The target is a polysaccharide pyruvyl transferase family protein from Enterococcus faecium.

Target sequence: MKIGISTIVDYYNYGNRLQNYALQQVLYGMGHEVETIRNYYQNKSSNPSNKIYRVSLEIKNGTFISKIKNRRRNKRRQQKFIEFTRQNISETEYLINANTKDEELKNIGNKFDAFIIGSDKVWNYTFLRFSEFDFVTYSNRPKISYAASFGVSNIEESLKDLYRHGLTEIDYISVRVEAGNKIVKDLIGVNPPVVLDPTMLLTVNEWKILTKNSALHIQQNYVVTYFLGDMTSEYLSYIKSYVRKKI

Starting nanobody (VHH), numbered sequentially along the chain: QVQLQESGGGLVQPGGSLRLSCAASGFTGPPKLVSWVRQAPGEGREWVSRIFTSIDSIYYADSVKGRFTIARDNVKNTLYLLMDSLKSDDTAVYYCARSNVFNVNIEAMQFWGQGTQVTVSS

Predicted complex (target, then binder):
Amino acid sequence: MKIGISTIVDYYNYGNRLQNYALQQVLYGMGHEVETIRNYYQNKSSNPSNKIYRVSLEIKNGTFISKIKNRRRNKRRQQKFIEFTRQNISETEYLINANTKDEELKNIGNKFDAFIIGSDKVWNYTFLRFSEFDFVTYSNRPKISYAASFGVSNIEESLKDLYRHGLTEIDYISVRVEAGNKIVKDLIGVNPPVVLDPTMLLTVNEWKILTKNSALHIQQNYVVTYFLGDMTSEYLSYIKSYVRKKI
Amino acid sequence: QVQLQESGGGLVQPGGSLRLSCAASGFTGPPKLVSWVRQAPGEGREWVSRIFTSIDSIYYADSVKGRFTIARDNVKNTLYLLMDSLKSDDTAVYYCARSNVFNVNIEAMQFWGQGTQVTVSS
């Protein structure tokens, strides 16, 4: 089958890039054709009055210079993630965003036999990138949520109708954490399984292939350390001992 | 050329009423999100009310709930804000905003009017 992955597509974070890669490799191993759908890429507002006001505040508060320095560092880091993605993740040539016309959205939705939605924080409404497209509302094809998460413990009352609608459209739901299970149960009365993050589905040898071929010059030890971002102190001590032993 | 044009702002006494209108022109399709946003002097923008058009879900900020009513006329392509029991804290520039996709972040709204001033003063 041809499967579209609907996930966080940004170029600032190893975690979202690695979970995207892991989902893709699992699906490839099942014999599917896979593309990650480039979606709601961050656009800055161009409202002139807001822009002028914001710049004035930044100068007054002394943050303007710091913001310029942060932009340079972020740009260099972003280029490394873009190169990583180009080498390792099959992305669509087109981009879905708020400017995509309804007819084009329908055509895009028909290019895939099914969609996989996930993983980490894909449904976090506090992120500027979040939209109804993260429920793949533009397609009637089968949809599966794998290890998806909300990044919050509660959904604001004003958003419950959107989430209820989006979740009801998904044929099979799994979540990454127990908090997400509660949200789905409360909103639509379904008790989804809590499953492992996609990054836990690949073997060490499969990860070694990535580190050997990566444009970011990712070493095996760096990949192992990066997985520790959400681990407890006990897991951190164990991994540090293992990494020290292998070096 | 797409345009949102607000009207109906003005000076009103506390306890008074106003009706704001937002005429939309040049758009080729229906909106997914239509809203009123306000900005008081020296403050950030805040949601007043919004409609999620595909599921007819309406949101009101707690500060205006029970006093303000959002409505739209699909034939005239016009969004309304009926404002009753106005307070001095309601003094702000009121913006009409619209988007072709639902997003909760004000910064992600695609189209903005120029705003209409509402002043509540005795």

All structures and effects on binding are computed rather than measured, with each outcome reflecting how a structure prediction model scores the interface.

The first mutant, N100->D/N105->Q/A108->S in the binder's CDR3, underperforms the starting design in silico. Originally, N105 hydrogen-bonds to the backbone of target F127 and rests against target L128, while N100 and A108 only graze target A98 and L128, respectively. The mutant cannot be placed reliably on the target. The longer glutamine may misalign the hydrogen bond, but any of the three substitutions could be responsible. The starting sequence remains the working design.

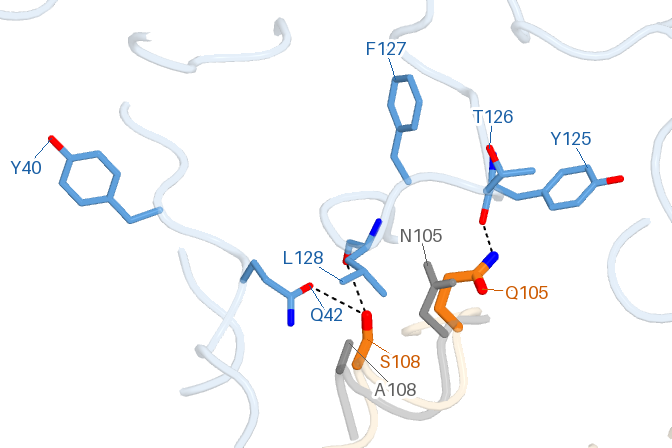
Binder N105->Q and A108->S near target Y125, F127 and L128, with old side chains in gray, new ones in orange and target residues in blue. The close-ups each come from a single predicted structure, whose polar contacts are dashed; some don't hold up in repeat predictions, and the text doesn't count them.

Y59->F/A108->D is inferior by the score. Binder Y59, in CDR2, lies against target S158, and A108 sits at the edge of target L128. The mutant loses a hydroxyl and introduces a charge near a leucine, where shedding water could be costly. Its binding mode is too uncertain to check this, and neither substitution is kept.

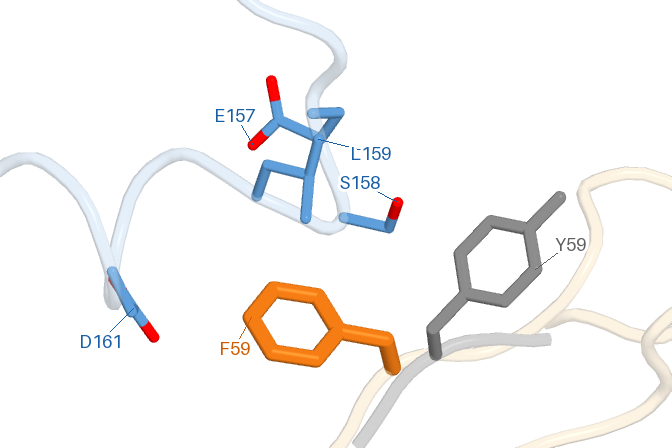
Binder Y59->F beside target E157, S158, L159 and D161.

R50->A, alone in CDR2, is computed to be unfavorable. The arginine hydrogen-bonds to target S158, and alanine has neither the reach nor a polar group to do so. No dependable complex emerges, which suggests that R50 helps seat CDR2 against this helix. The arginine stays.

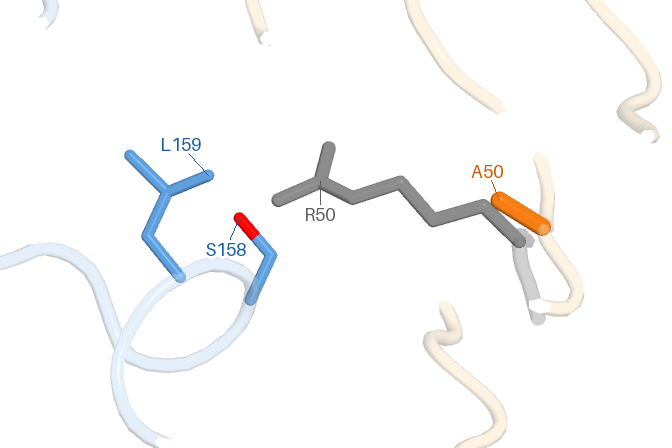
Binder R50->A next to target S158 and L159.

The CDR3 mutant F102->Y/N105->H outperforms the working design in silico. Y102 retains the packing against target E132 and L162 and the hydrogen bond from its backbone to E132. It gives up target L159 but adds a backbone-to-backbone bond with E132. Where N105 bonds only to the backbone of target F127, H105 also bonds to that of Y125 and lies along T126, F127 and L128. Binder V104 loses contact with target Y125.

An imidazole offers both polar nitrogens and a flat face, which plausibly suits this target loop, although the two substitutions cannot be credited separately. Both enter the working design.

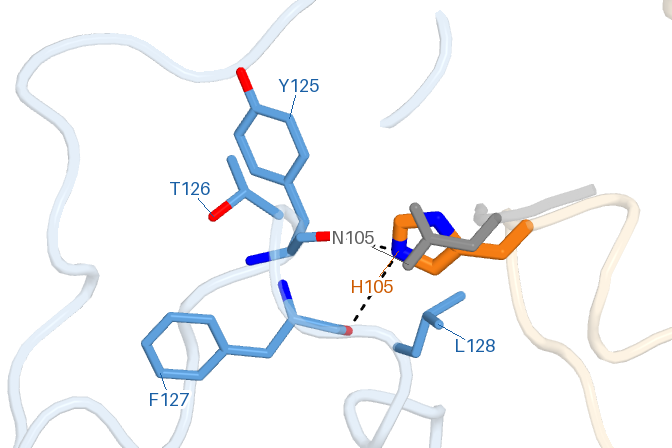
Binder N105->H along target Y125, T126, F127 and L128.

R50->Y/F52->L/N100->S is far inferior by the score. In the working design, F52 of CDR2 packs against target L162 and H165, R50 now only brushes target S158 and L159, and N100 skims target A98. The mutant has no well-defined placement. Leucine may fill the space beside the helix less well than a ring, though the other substitutions could matter as much. All are discarded.

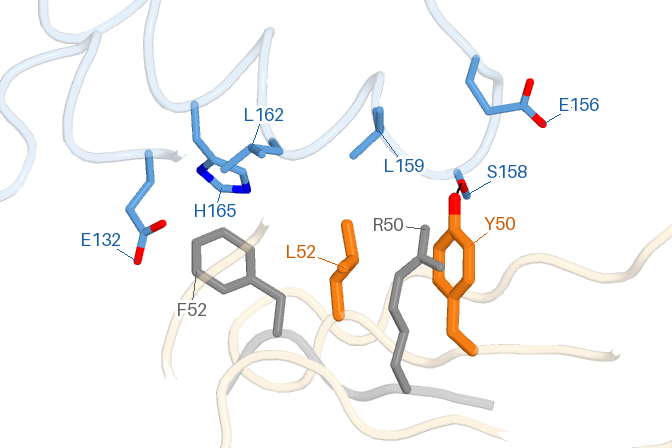
Binder F52->L and R50->Y facing target S158, L159, L162 and H165.

K32->G/I55->V/V104->G, spanning all three CDRs, is computed to be strongly unfavorable. Beforehand, K32 lightly touches target E132, I55 covers target D161 and H165, and V104 meets target L159. Every substitution removes side-chain bulk, and the glycines may also loosen their loops. That could explain why the mutant finds no convincing fit, and it is set aside.

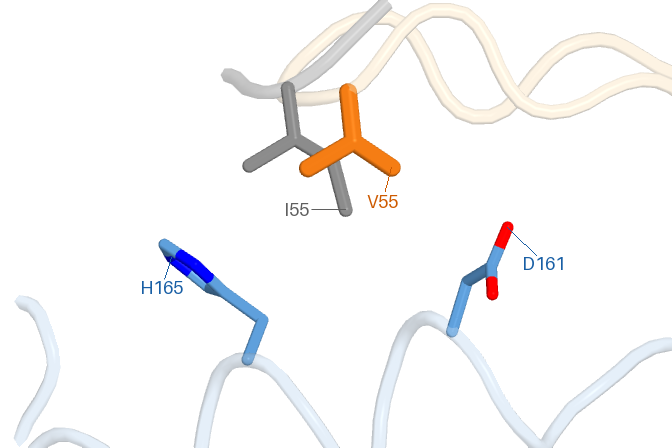
Binder I55->V beside target D161 and H165.

I55->N/H105->L is about level with the working design by the score. N55 keeps only a faint contact with target D161, in place of the isoleucine's packing against D161 and H165. L105 still lies along target T126, F127 and L128, but cannot form the histidine's hydrogen bonds.

The binder also shifts. Its R45 gains a hydrogen bond to target N50, its R50 forms a salt bridge with target E156, its F52 trades target L162 for S158, and its S57 lets go of target D161. Gains may offset losses here, so the tie does not show that I55 and H105 are dispensable. Both are retained.

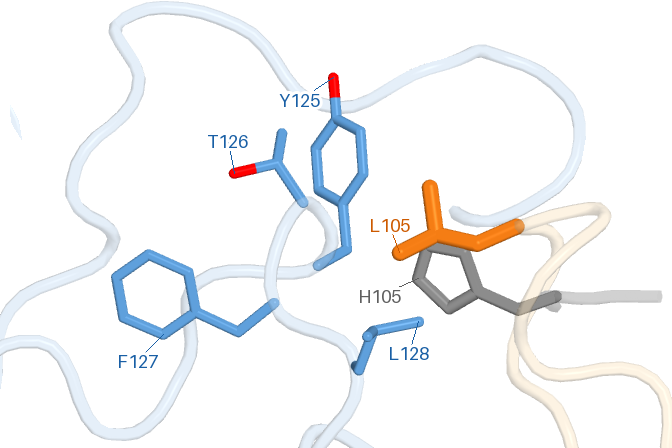
Binder H105->L with target Y125, T126, F127 and L128.

The single CDR3 substitution A108->Y underperforms by a wide margin in silico. In the current complex, the alanine's methyl group sits against target Y41. With tyrosine, the binder's position becomes uncertain, perhaps because a large ring is hard to accommodate at this edge of the interface. The alanine is kept.

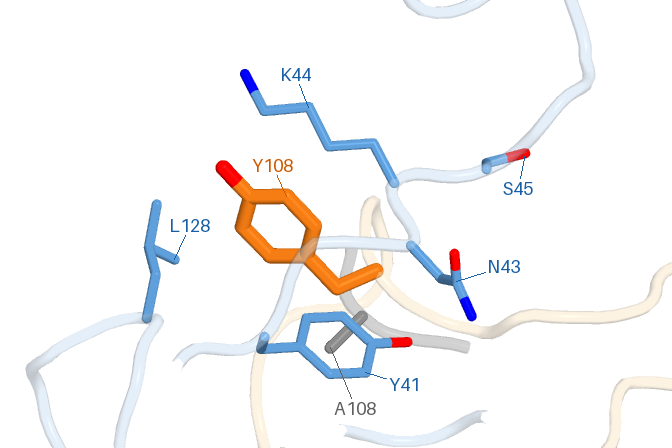
Binder A108->Y among target Y41, N43, K44, S45 and L128.

Y59->T is computed to be roughly neutral. Threonine packs against target S158 as tyrosine does, so that contact does not appear to require a ring. Elsewhere, binder V104 gains target F130, while binder F52 leaves target L162 and binder N103 loses its hydrogen bonds to the backbone of target L128 and F130. With no clear gain, the working design keeps Y59.

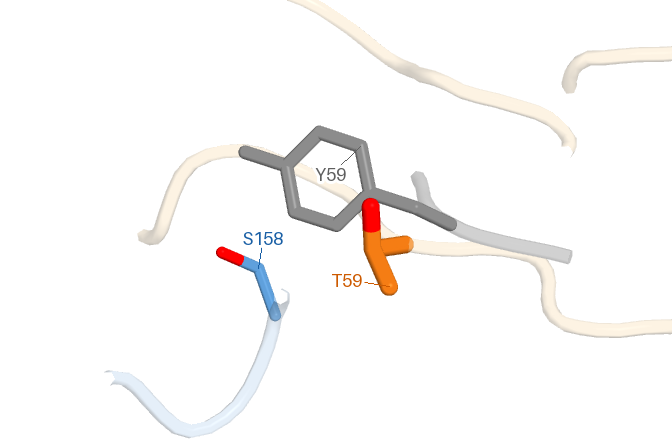
Binder Y59->T next to target S158.

S57->K/N100->V/V101->Y is markedly inferior by the score. S57, in CDR2, normally nestles against target D161 and hydrogen-bonds to it. V101 fits among target A98, E132 and F133, while N100 hardly reaches A98. Lysine might seem a natural partner for aspartate, but both it and the tyrosine are much larger than the residues they replace. Crowding is a possible cause, with no trustworthy structure to confirm it. The mutant is dropped.

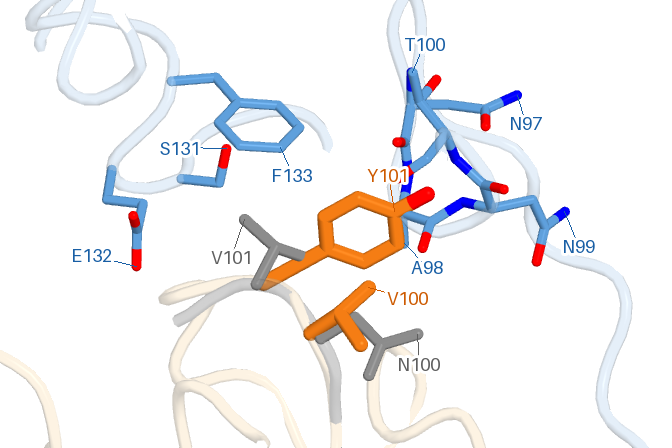
Binder V101->Y and N100->V, laid onto the working design's pose, near target A98, N99, E132 and F133.

Y102->N is superior by the score. Asparagine preserves both hydrogen bonds from the binder's backbone to target E132, still packs against target E132 and L162, and adds a side-chain hydrogen bond to E132. Binder V104 picks up target F130, whereas N103 loses its bonds to the backbone of target L128 and F130, and H105 no longer packs against target F127. A ring appears unnecessary at position 102, and the amide's ability to donate a hydrogen bond to glutamate may explain the gain. N102 is carried forward.

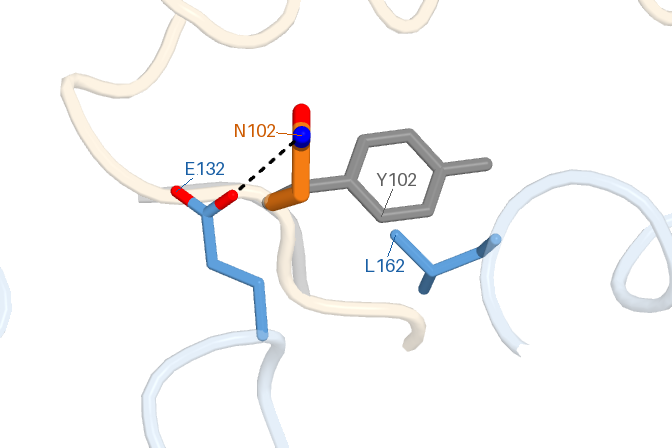
Binder Y102->N beside target E132 and L162.

N100->G/V101->N underperforms the updated working design in silico. G100 remains peripheral, just grazing target A98 and E132. N101 keeps the valine's contacts with target A98 and F133, and adds packing and a hydrogen bond with target S131. As the binder shifts, N101 takes over the backbone pairing with target E132, and N102 loses both of its backbone bonds there.

Binder Y59 gains a hydrogen bond to target D161 and binder N103 recovers its bonds to target L128 and F130, while binder V104 leaves F130. The new polar contacts seem not to make up for the altered CDR3 alignment, and the pair is not adopted.

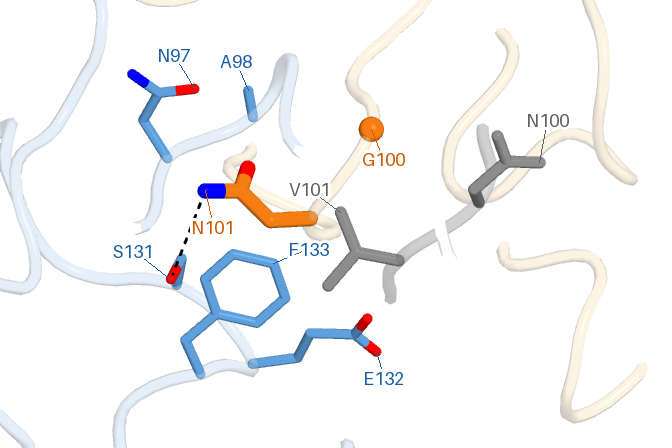
Binder V101->N and N100->G near target A98, S131, E132 and F133.

V101->P is computed to be highly unfavorable. Proline still touches target A98 and F133 but no longer E132, and neighboring binder N102 again loses its backbone hydrogen bonds to E132. A new salt bridge between binder K32 and target D102 does not rescue the mutant. Proline restricts backbone geometry and probably bends the loop away from the shape those bonds require. V101 stays.

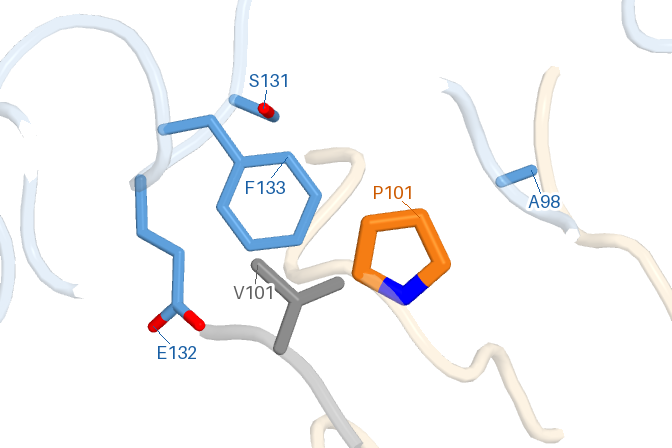
Binder V101->P with target A98, S131, E132 and F133.

F52->L/S57->Y/Q110->V heavily underperforms in silico. In the working design, F52 contacts target L162 and S57 bonds to target D161. Q110, in CDR3, rests on target A98 and hydrogen-bonds to its backbone and to target N99. Valine cannot supply those side-chain bonds, tyrosine may crowd D161, and leucine offers less surface than phenylalanine. The predicted arrangement is too doubtful to distinguish these possibilities, and nothing is retained.

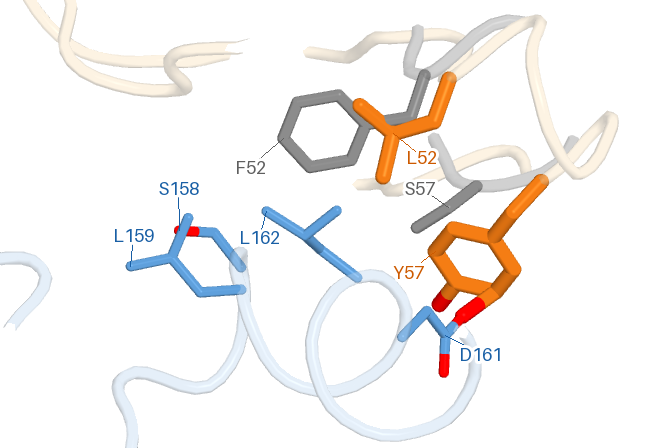
Binder S57->Y and F52->L facing target S158, L159, D161 and L162.

F52->W/N102->I/M109->L is computed to be favorable. Where F52 packs only against target L162, W52 spreads across L159, D161 and L162. I102 gives up the side-chain hydrogen bond to target E132 but preserves both backbone bonds and the packing against E132 and L162. Position 109, in CDR3, makes no consistent target contact with either side chain, and binder R50 loses a hydrogen bond to target S158.

Broader coverage of the helix by the indole is a plausible reason for the gain, though no mutant isolates it. All three substitutions join the working design.

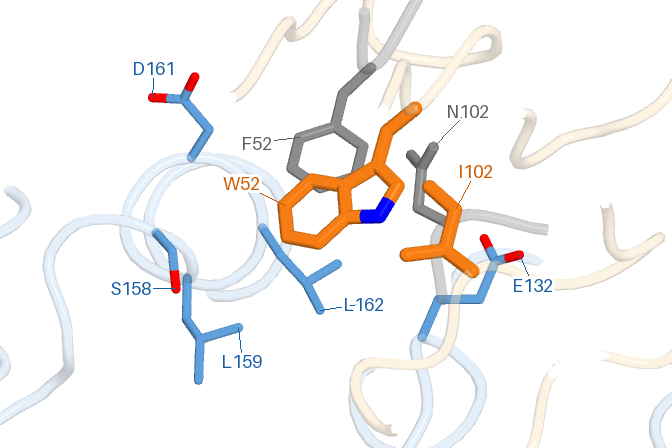
Binder N102->I and F52->W near target E132, L159, D161 and L162.

Y59->K/A108->Y is greatly inferior by the score. Before the substitutions, Y59 leans on target S158 and A108 makes only glancing contact with target L128. Afterward, the binder's orientation is unresolved. Tyrosine at 108 is suspect given its earlier result, but a flexible, charged lysine at 59 may add to the cost. The working design is unchanged.

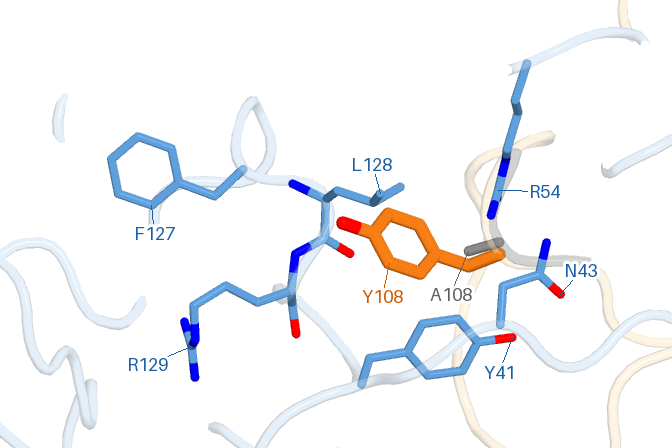
Binder A108->Y, laid onto the working design's pose, near target Y41, N43, L128 and R129.

A108->Y alone, now in the design carrying W52 and I102, underperforms in silico. This time the complex is interpretable. Whereas alanine merely brushes target L128, Y108 packs against target Q42 and L128, and its backbone hydrogen-bonds to target N43. Binder R45 also gains a hydrogen bond to target N50. These added contacts do not explain the decline, and A108 is retained.

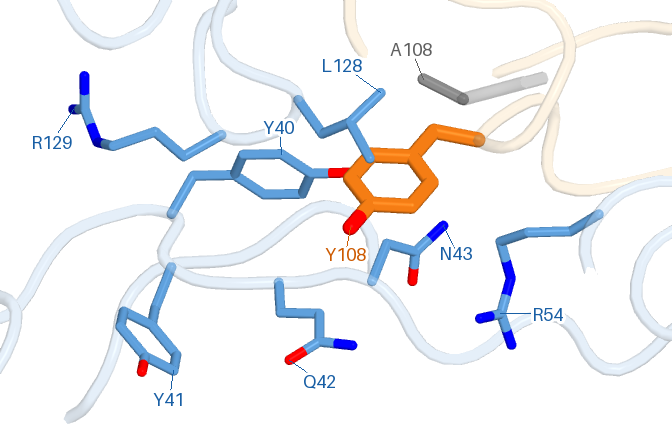
Binder A108->Y among target Y41, Q42, N43 and L128.

The best design overall is the working design carrying F52->W/F102->I/N105->H/M109->L relative to the start. It is far superior to the starting nanobody by the score, and its interface is predicted with confidence.

Final sequence: QVQLQESGGGLVQPGGSLRLSCAASGFTGPPKLVSWVRQAPGEGREWVSRIWTSIDSIYYADSVKGRFTIARDNVKNTLYLLMDSLKSDDTAVYYCARSNVINVHIEALQFWGQGTQVTVSS

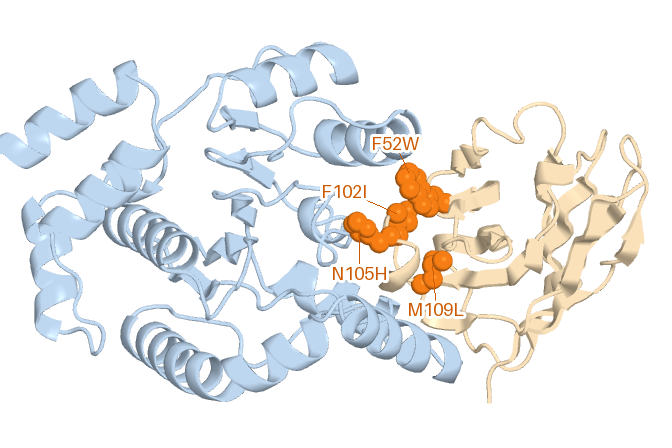
The whole final complex, with the target in pale blue, the binder in pale orange and side chains that differ from the start as orange spheres.

The predictions favor a binder whose CDR3 pairs with the target's backbone. Position 102 tolerates aromatic, polar and aliphatic side chains, and each improved design keeps its backbone bonded to target E132 while it packs against L162. On either side, valine suits position 101, against target A98, E132 and F133, and position 104, against target F130 and L159. The preferred design has histidine at 105, bonding to the backbone of target Y125 and F127, although leucine appears in a comparable mutant. A glutamine at 110 supplies hydrogen bonds to target A98 and N99, and a lysine at 32 in CDR1 pairs with the charge of target E132.

Along the target helix from S158 to H165, the favored CDR2 has a broad aromatic at 52, a hydrophobic side chain at 55 and a small hydrogen-bonding one at 57, though these preferences rest on combined substitutions. Binder R50, which bonds to the backbone of target S158 in the final complex, is preferred over alanine, while either tyrosine or threonine serves at 59.

The predictions disfavor proline at binder position 101 and tyrosine at 108 and, less directly, bulky residues at 57, leucine at 52 and glycines in the binding loops. Above all, they favor preserving the backbone pairing between binder position 102 and target E132 over collecting extra contacts elsewhere.